Student: The target is profilin from Dinophyceae.

Target sequence: MAEEANWDNTLEEWLITEGFCCAAGLAQGADGMFYAAAPAAEEAGWGIIFKDDHEEDIMQDDDSTKKVTINEPSALKQVAETGSAPASGLWLGGHKYRVVQKDMAFESGEHTFAWILGAMPKKGVHIVRTPNGQIIAALYDEEKSQTSGNCKRVVLAFAEYLAGMGY

Starting binder: MTEEEKEKVRRTLKSLSKEDLREIAEDVEKEAEYFQIVMTFFYVAEKNGVSMPDNISQEYSKEANEIITDMLIEFIKENLQ

Structure prediction before any mutation:
Amino acid sequence: MAEEANWDNTLEEWLITEGFCCAAGLAQGADGMFYAAAPAAEEAGWGIIFKDDHEEDIMQDDDSTKKVTINEPSALKQVAETGSAPASGLWLGGHKYRVVQKDMAFESGEHTFAWILGAMPKKGVHIVRTPNGQIIAALYDEEKSQTSGNCKRVVLAFAEYLAGMGY
Amino acid sequence: MTEEEKEKVRRTLKSLSKEDLREIAEDVEKEAEYFQIVMTFFYVAEKNGVSMPDNISQEYSKEANEIITDMLIEFIKENLQ
């Protein structure tokens, strides 16, 4: 069986150790379900990147609100596939991000990636879908002196590594 | 942008507290990208009960982000003295 600690440690080494991202995860493209997270120690990354189904008051076009059950994996899947958040939003770890930039056909070397930037004040997530359908999510926090640019650079480098290995 | 969309931006700006306007102004002062400034505006608008788009990124929306940002800057200059 694949050892989950290997992917957690790989995420840690590529995305967390130098301090450019505060958390990161790997998800399957088929369902948006994370199968690895960093920081790896005490599963700290999981508590940051993912929250089980939760209810939120979602504003409607007429400015009223409606209680909606948020399934974070399904929103991540849709964003990675289409570059667009569902009506209830993109949610990671219980926080809502707005899609603010994307390039669904980003070419790098011999590979084409989907790249999406989600943001909220002071925080953001770079989401990359590899050619074989893996989803990388890397979070940065400006209050931890992290920047979108540094997070983007390291997550794209990791995406190229995965694509080079056939992921 | 339609005139209806611009009017919604103006109405929303008038409804924001000085604290909300200051949050947008922080992004402007640090010369954040237009999409970041617009994202912060949409965030505070929702806090004040105004529905805003979840998807800001598009070729067309880059131009709209510039227009909205210009409106925000002008309003902030007039109201955060």
């Amino acid at each position: 069986m694949a050892e989950e600690a290997n992917w957690d440690n790989t995420l840690e080494e590529w995305l967390i150790t130098e301090g450019f991202c505060c958390a990161a995860g790997l998800a399957q493209g088929a369902d948006g379900m994370f199968y690895a997270a960093a920081p790896a120690a005490e599963e700290a990354g999981w508590g940051i990147i993912f929250k089980d189904d939760h209810e939120e008051d979602i504003m409607q076009d007429d400015d009223s609100t409606k209680k909606v059950t948020i399934n974070e994996p399904s929103a991540l899947k849709q964003v990675a596939e289409t570059g667009s958040a569902p009506a209830s939003g993109l949610w990671l770890g219980g926080h809502k991000y707005r899609v603010v930039q994307k390039d669904m056909a980003f070419e790098s070397g011999e590979h084409t990636f989907a790249w999406i930037l989600g943001a909220m004040p002071k925080k953001g997530v770079h989401i990359v879908r590899t050619p074989n359908g893996q989803i990388i999510a890397a979070l940065y926090d400006e209050e931890k002196s992290q920047t979108s640019g540094n997070c983007k650079r390291v997550v794209l480098a990791f995406a190229e590594y995965l694509a080079g290995m056939g992921y | 942008m339609t005139e209806e969309e611009k009017e919604k931006v103006r109405r929303t700006l008038k409804s924001l507290s000085k604290e909300d306007l200051r949050e947008i102004a922080e992004d402007v002062e640090k010369e954040a990208e237009y999409f970041q400034i617009v994202m912060t505006f949409f965030y505070v608008a929702e806090k004040n009960g105004v529905s805003m788009p979840d998807n800001i990124s598009q070729e067309y929306s880059k131009e709209a982000n510039e227009i909205i940002t210009d409106m925000l800057i002008e309003f902030i200059k007039e109201n955060l003295q």

Tutor: Every structure and binding outcome here is predicted, not measured.

Student: Which better describes the variant with Phe35Leu and Gln58Gly: a stronger binder than the starting design, or a weaker one?

Tutor: A weaker one, by prediction. Phe35, in the binder's third helix, rests against the target's Val100, Gln101 and Leu117, while Gln58, in the fourth, grazes target Lys102. Both side chains shrink, but the variant has no reliable pose to explain the loss. The starting design remains the incumbent.

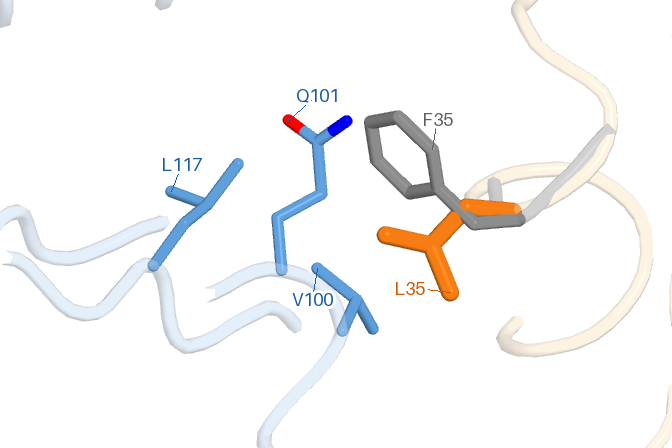
Phe35Leu, overlaid on the earlier pose near target Val100, Gln101 and Leu117, with the old side chain gray, the new one orange and target residues blue. Only one of the repeated predictions is pictured each time, with dashes for its possible hydrogen bonds; the discussion ignores those that don't recur across predictions.

Student: Is the variant with Phe42Ala and Gln58Asn worth synthesizing for tighter binding?

Tutor: No, it is predicted to bind worse. Ala42, in the third helix, still meets target Arg98 as the ring did, and Asn58 brushes target Ala85 and Lys102. The binder shifts, losing hydrogen bonds from its Ser51 and Pro53. Either edit could be responsible.

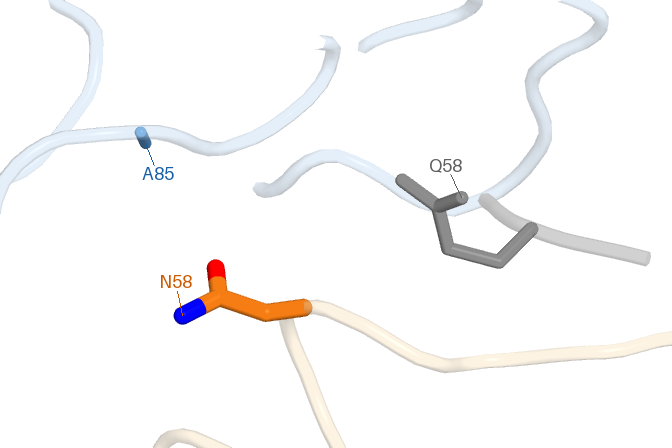
Gln58Asn near target Ala85, with the old binder overlaid on the new pose.

Student: Suppose Glu31Gly and Ser61Gln are present. Does the binder become poorer?

Tutor: No, the prediction is a better one. Loop position 31 has no lasting target contact either way. In the fourth helix, the longer Gln61 reaches target Val100, where serine held nothing steadily. Binder Gln36 also gains a hydrogen bond to the backbone of target Met120. The credit cannot be divided, and both edits enter the incumbent.

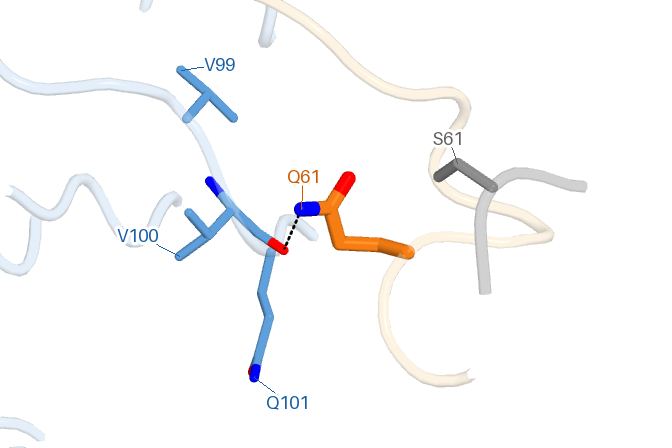
Ser61Gln beside target Val99, Val100 and Gln101.

Student: Is the variant with Phe35Ile and Gln58Trp stronger than the incumbent, or weaker?

Tutor: Much weaker, as modelled. Ile35 keeps target Val100 and picks up Gln101, but loses the ring's contacts with Leu117 and Ala119. Trp58 adds target Gln101 to Lys102. Lost hydrophobic packing or awkward bulk might each explain it.

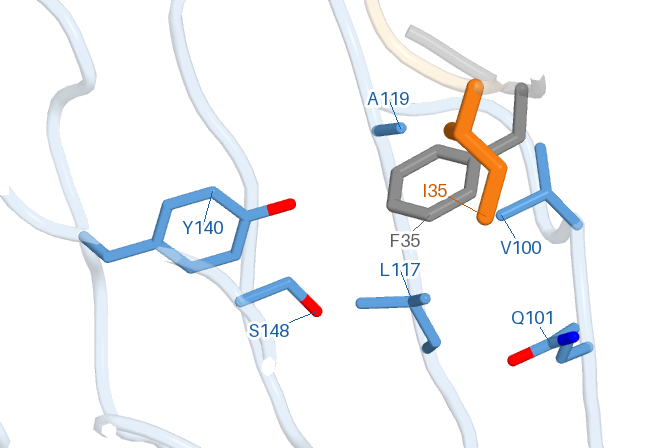
Phe35Ile among target Val100, Gln101, Leu117 and Ala119.

Student: Would Phe42Met with Gln58Val be worth making?

Tutor: No, computed binding is far worse. Met42 still lies against target Arg98, and Val58 spreads its contact along target Val99 to Lys102. Meanwhile binder Gln36 loses hydrogen bonds to target Tyr140 and the Lys123 backbone, so extra packing in one place may cost polar contacts elsewhere.

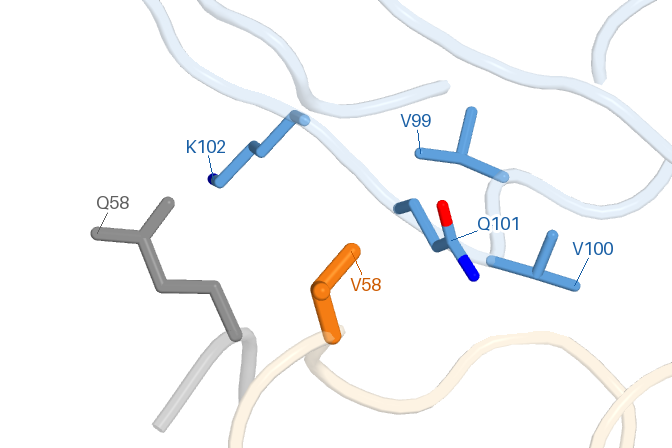
Gln58Val alongside target Val99, Val100, Gln101 and Lys102.

Student: Suppose Phe35Asn is present alone. Is this a poorer binder?

Tutor: No, it is expected to be about as good. Asn35 keeps only target Val100, giving up Leu117 and Ala119. New hydrogen bonds, from binder Gln58 to target Gln101 and binder Gln36 to the Lys122 backbone, may compensate. The ring appears replaceable, though the incumbent keeps it.

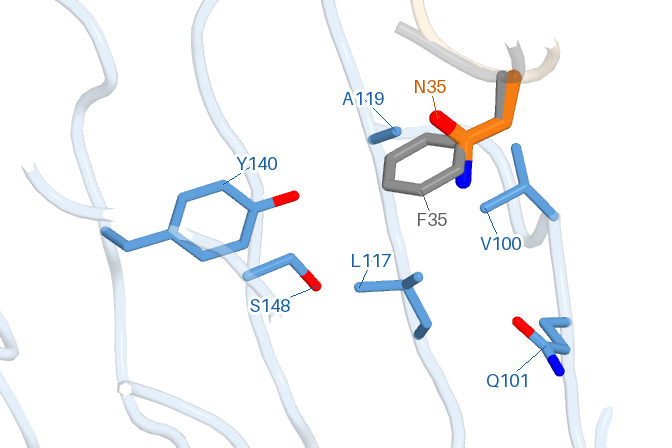
Phe35Asn near target Val100, Leu117 and Ala119.

Student: Which describes Gln36Val with Asp54Trp, stronger or weaker?

Tutor: Far weaker, in the prediction. Gln36, in the third helix, hydrogen-bonds to target Tyr140 and the backbones of Met120 and Lys123; valine has no polar group and makes no stable contact. The binder's loop residue Asp54 forms salt bridges with target Lys96 and Arg98, whereas tryptophan only skims Arg98. The pose moves, and either loss could matter.

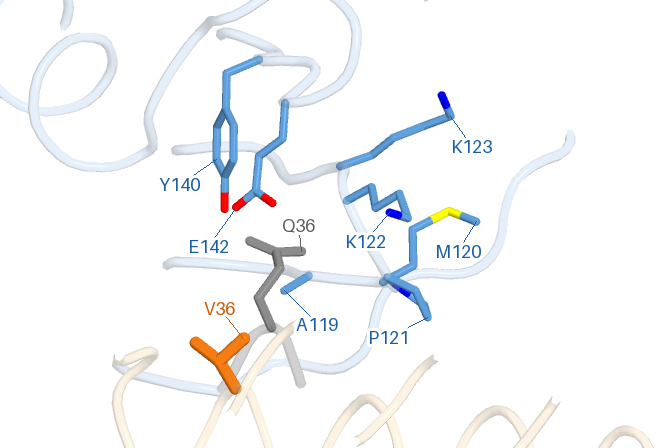
Gln36Val facing target Met120, Lys122, Lys123, Tyr140 and Glu142.

Student: Is Pro53Arg worth synthesizing?

Tutor: No, it is predicted to bind much worse. Pro53, in the loop after the third helix, hydrogen-bonds through its backbone to target Arg98. The variant has no dependable pose. Arginine plausibly loosens the loop and brings positive charge near the target's Lys96 and Arg98.

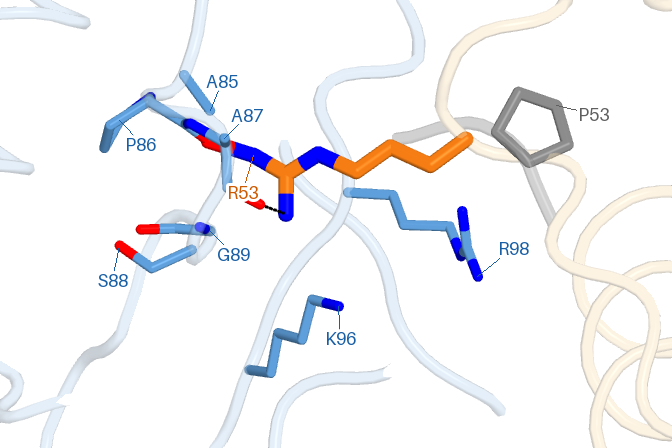
Pro53Arg near target Ala87, Lys96 and Arg98.

Student: Suppose Ser51Ala is present. Does binding suffer?

Tutor: No, predicted binding improves greatly. In that same loop, Ser51 hydrogen-bonds to target Asp63 and the backbones of Gln60 and Asp61. Alanine gives up the hydroxyl's bonds, keeps a backbone bond to Asp63, and nestles against Met59 and Asp63. Binder Tyr34 also gains a hydrogen bond to target Gln101. Perhaps the hydroxyl's bonds never repaid the cost of shedding water. Ala51 joins the incumbent.

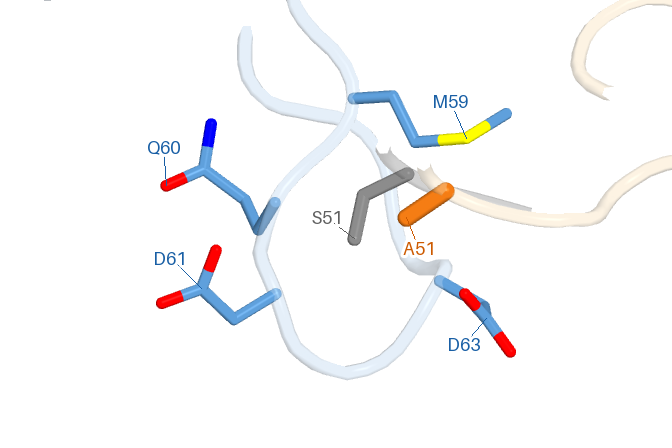
Ser51Ala beside target Met59, Gln60, Asp61 and Asp63.

Student: Is Ile56Asp a stronger binder or a weaker one?

Tutor: A far weaker one, computationally. Loop residue Ile56 only grazes target Val99. Aspartate adds a salt bridge to target Lys102 and hydrogen bonds to Ser84 and the Ala85 backbone. However, binder Tyr34 loses its bond to target Gln101, and Gln36 its bond to the Lys123 backbone. The new attachments may pull the binder from a better fit.

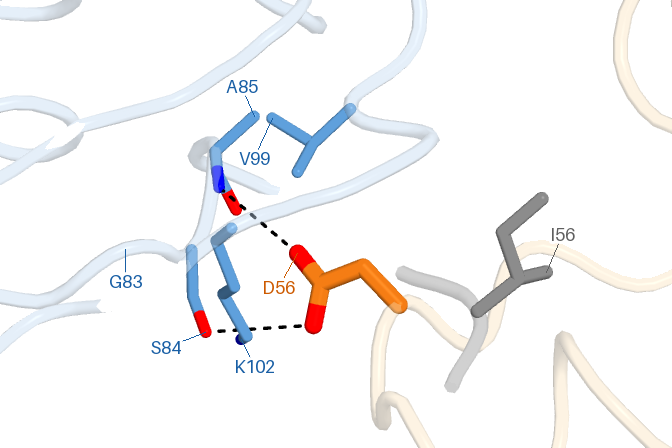
Ile56Asp near target Ser84, Ala85, Val99 and Lys102, with the old binder overlaid on the new pose.

Student: For tighter binding, should I make Tyr34Arg with Glu46Trp?

Tutor: No, expect much worse binding. Both sit in the third helix: Tyr34 bonds to target Gln101, while Glu46 contacts target Met59 and pairs with Arg98. No trustworthy pose emerges. Tryptophan cannot form that salt bridge, but Arg34 may also contribute.

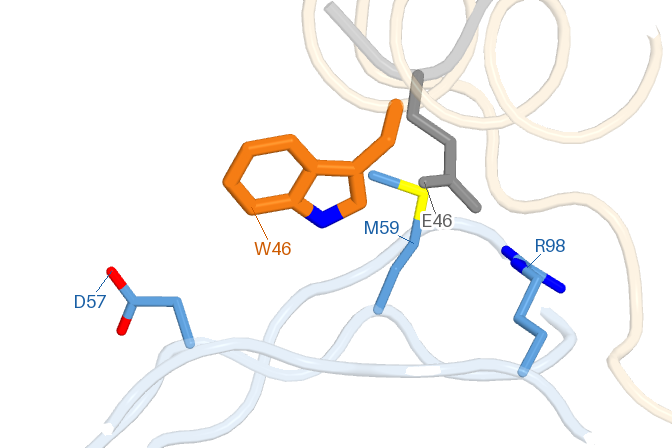
Glu46Trp near target Asp57, Met59 and Arg98.

Student: Suppose Met39Trp is present. Is the binder poorer?

Tutor: Yes, far poorer by prediction. Met39, midway along the third helix, fits against target Arg98, Val100, Ala119, Met120 and Pro121. The variant finds no convincing placement, which suggests a rigid double ring cannot replace this flexible chain.

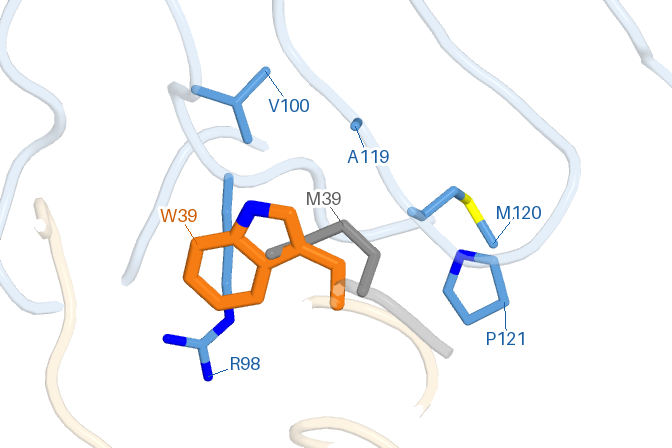
Met39Trp among target Arg98, Val100, Ala119, Met120 and Pro121.

Student: And Ile56Pro, stronger or weaker?

Tutor: Stronger, as modelled. Proline only brushes target Arg98 and Val99. Elsewhere, binder Phe35 gains target Ser148 and Asp54 gains Ala87, although Asp54 loses its salt bridge to Lys96. The contacts offer no clear explanation; proline may stiffen the loop in a useful shape. It is carried into the incumbent.

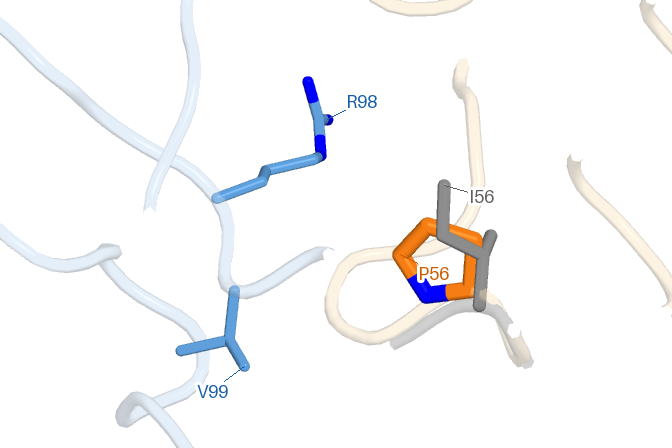
Ile56Pro beside target Arg98 and Val99.

Student: Is Phe35Thr worth synthesizing?

Tutor: No, it is predicted to bind worse. Threonine retains target Val100 but loses Gln101, Leu117 and Ser148, and binder Tyr34 loses its hydrogen bond. Asparagine was tolerated in an earlier incumbent, so size alone is an unlikely explanation; threonine's branching may suit the helix less well.

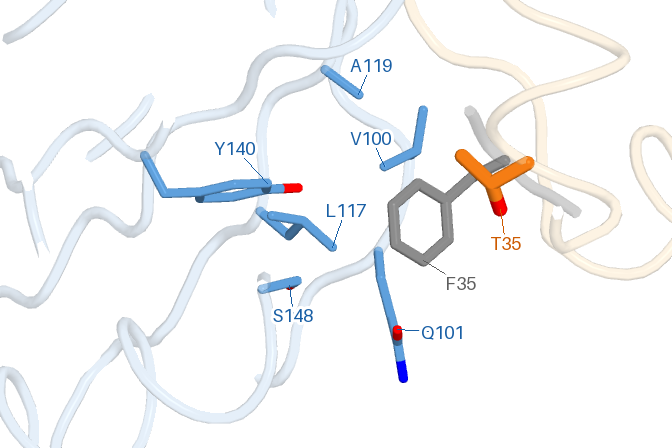
Phe35Thr near target Val100, Gln101, Leu117 and Ser148.

Student: Suppose Met39Leu is present. Is that a poorer binder?

Tutor: Yes, much poorer in the prediction. Leucine touches the same target residues as methionine: Arg98, Val100, Ala119 and Met120. Binder Asp27 loses its salt bridge to target Lys122, but the contacts hardly account for so large a drop. Together with tryptophan, this suggests the site prefers a slender, unbranched chain.

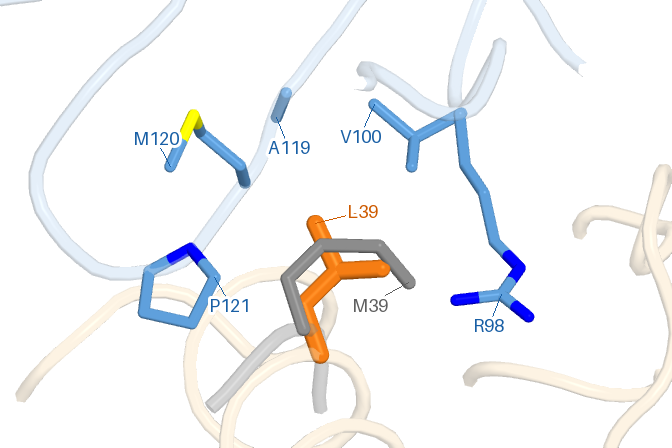
Met39Leu against target Arg98, Val100, Ala119 and Met120.

Student: Does Glu46Leu with Met52Gln make a stronger binder or a weaker one?

Tutor: A far weaker one is predicted, with no reliable pose. Leu46 removes the charge that pairs with target Arg98, and Gln52 replaces a loop methionine that only skims that residue. Both variants lacking Glu46 fare badly, which points to the salt bridge, though neither isolates it.

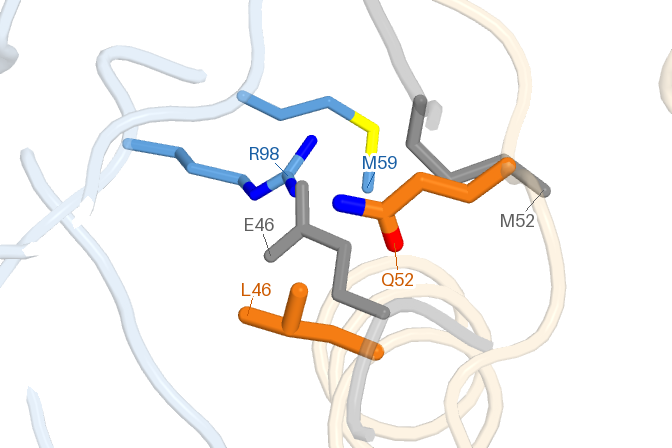
Glu46Leu and Met52Gln near target Met59 and Arg98.

Student: Is Tyr34Met worth making for tighter binding?

Tutor: Probably not; predicted binding looks unchanged. Methionine loses tyrosine's hydrogen bond to target Gln101 and makes no lasting contact, while binder Phe35 gains target Ala119 and Asn55 gains Ser84. That bond seems dispensable, so its loss probably does not explain the earlier setbacks. The incumbent stays.

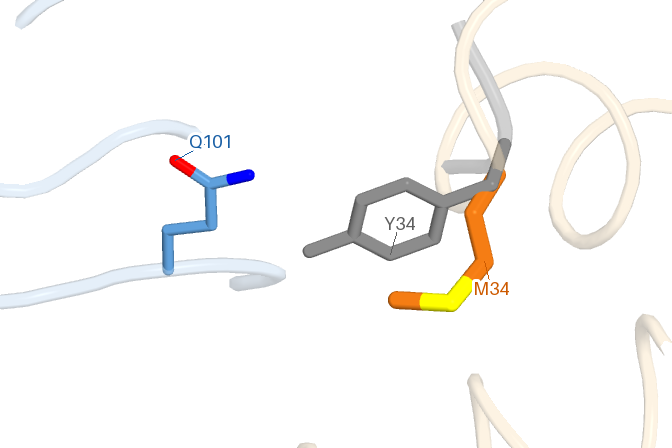
Tyr34Met near target Gln101.

Student: Which design is best overall?

Tutor: The incumbent with Glu31Gly, Ser51Ala, Ile56Pro and Ser61Gln. It has a confidently modelled interface and is predicted to bind far better than the start.

Final binder: MTEEEKEKVRRTLKSLSKEDLREIAEDVEKGAEYFQIVMTFFYVAEKNGVAMPDNPSQEYQKEANEIITDMLIEFIKENLQ

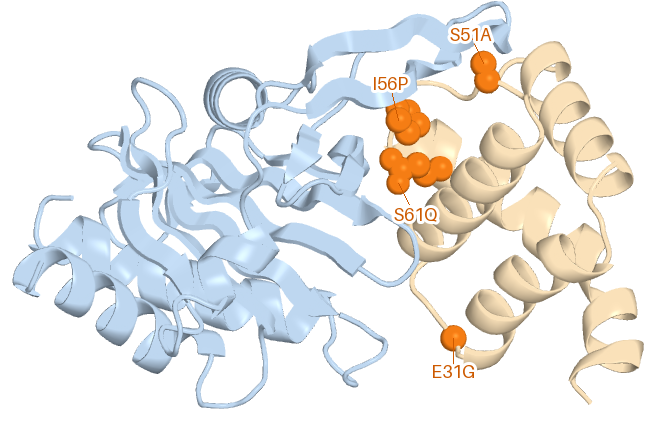
The whole final complex, with the target pale blue, the binder pale orange and side chains that differ from the start as orange spheres.

Student: So what does this target want from a binder?

Tutor: The predictions favor a helix and loop lying across the target's strands around Arg98 and Val100. On the helix, they favor flexible methionine at 39 and phenylalanine at 35, though asparagine can serve there. Gln36, bonding to target Tyr140 and nearby backbone, and Glu46, pairing with target Arg98, look worth keeping, although they were only changed alongside other residues. Position 34 is more forgiving.

In the loop, they favor small, nonpolar alanine at 51 against target Met59, and proline at 53 and 56. Just beyond, Gln61 reaches target Val100, with its benefit inseparable from Gly31.

They disfavor leucine or tryptophan at 39, threonine at 35, arginine at 53 and aspartate at 56, even though that aspartate adds hydrogen bonds and a salt bridge.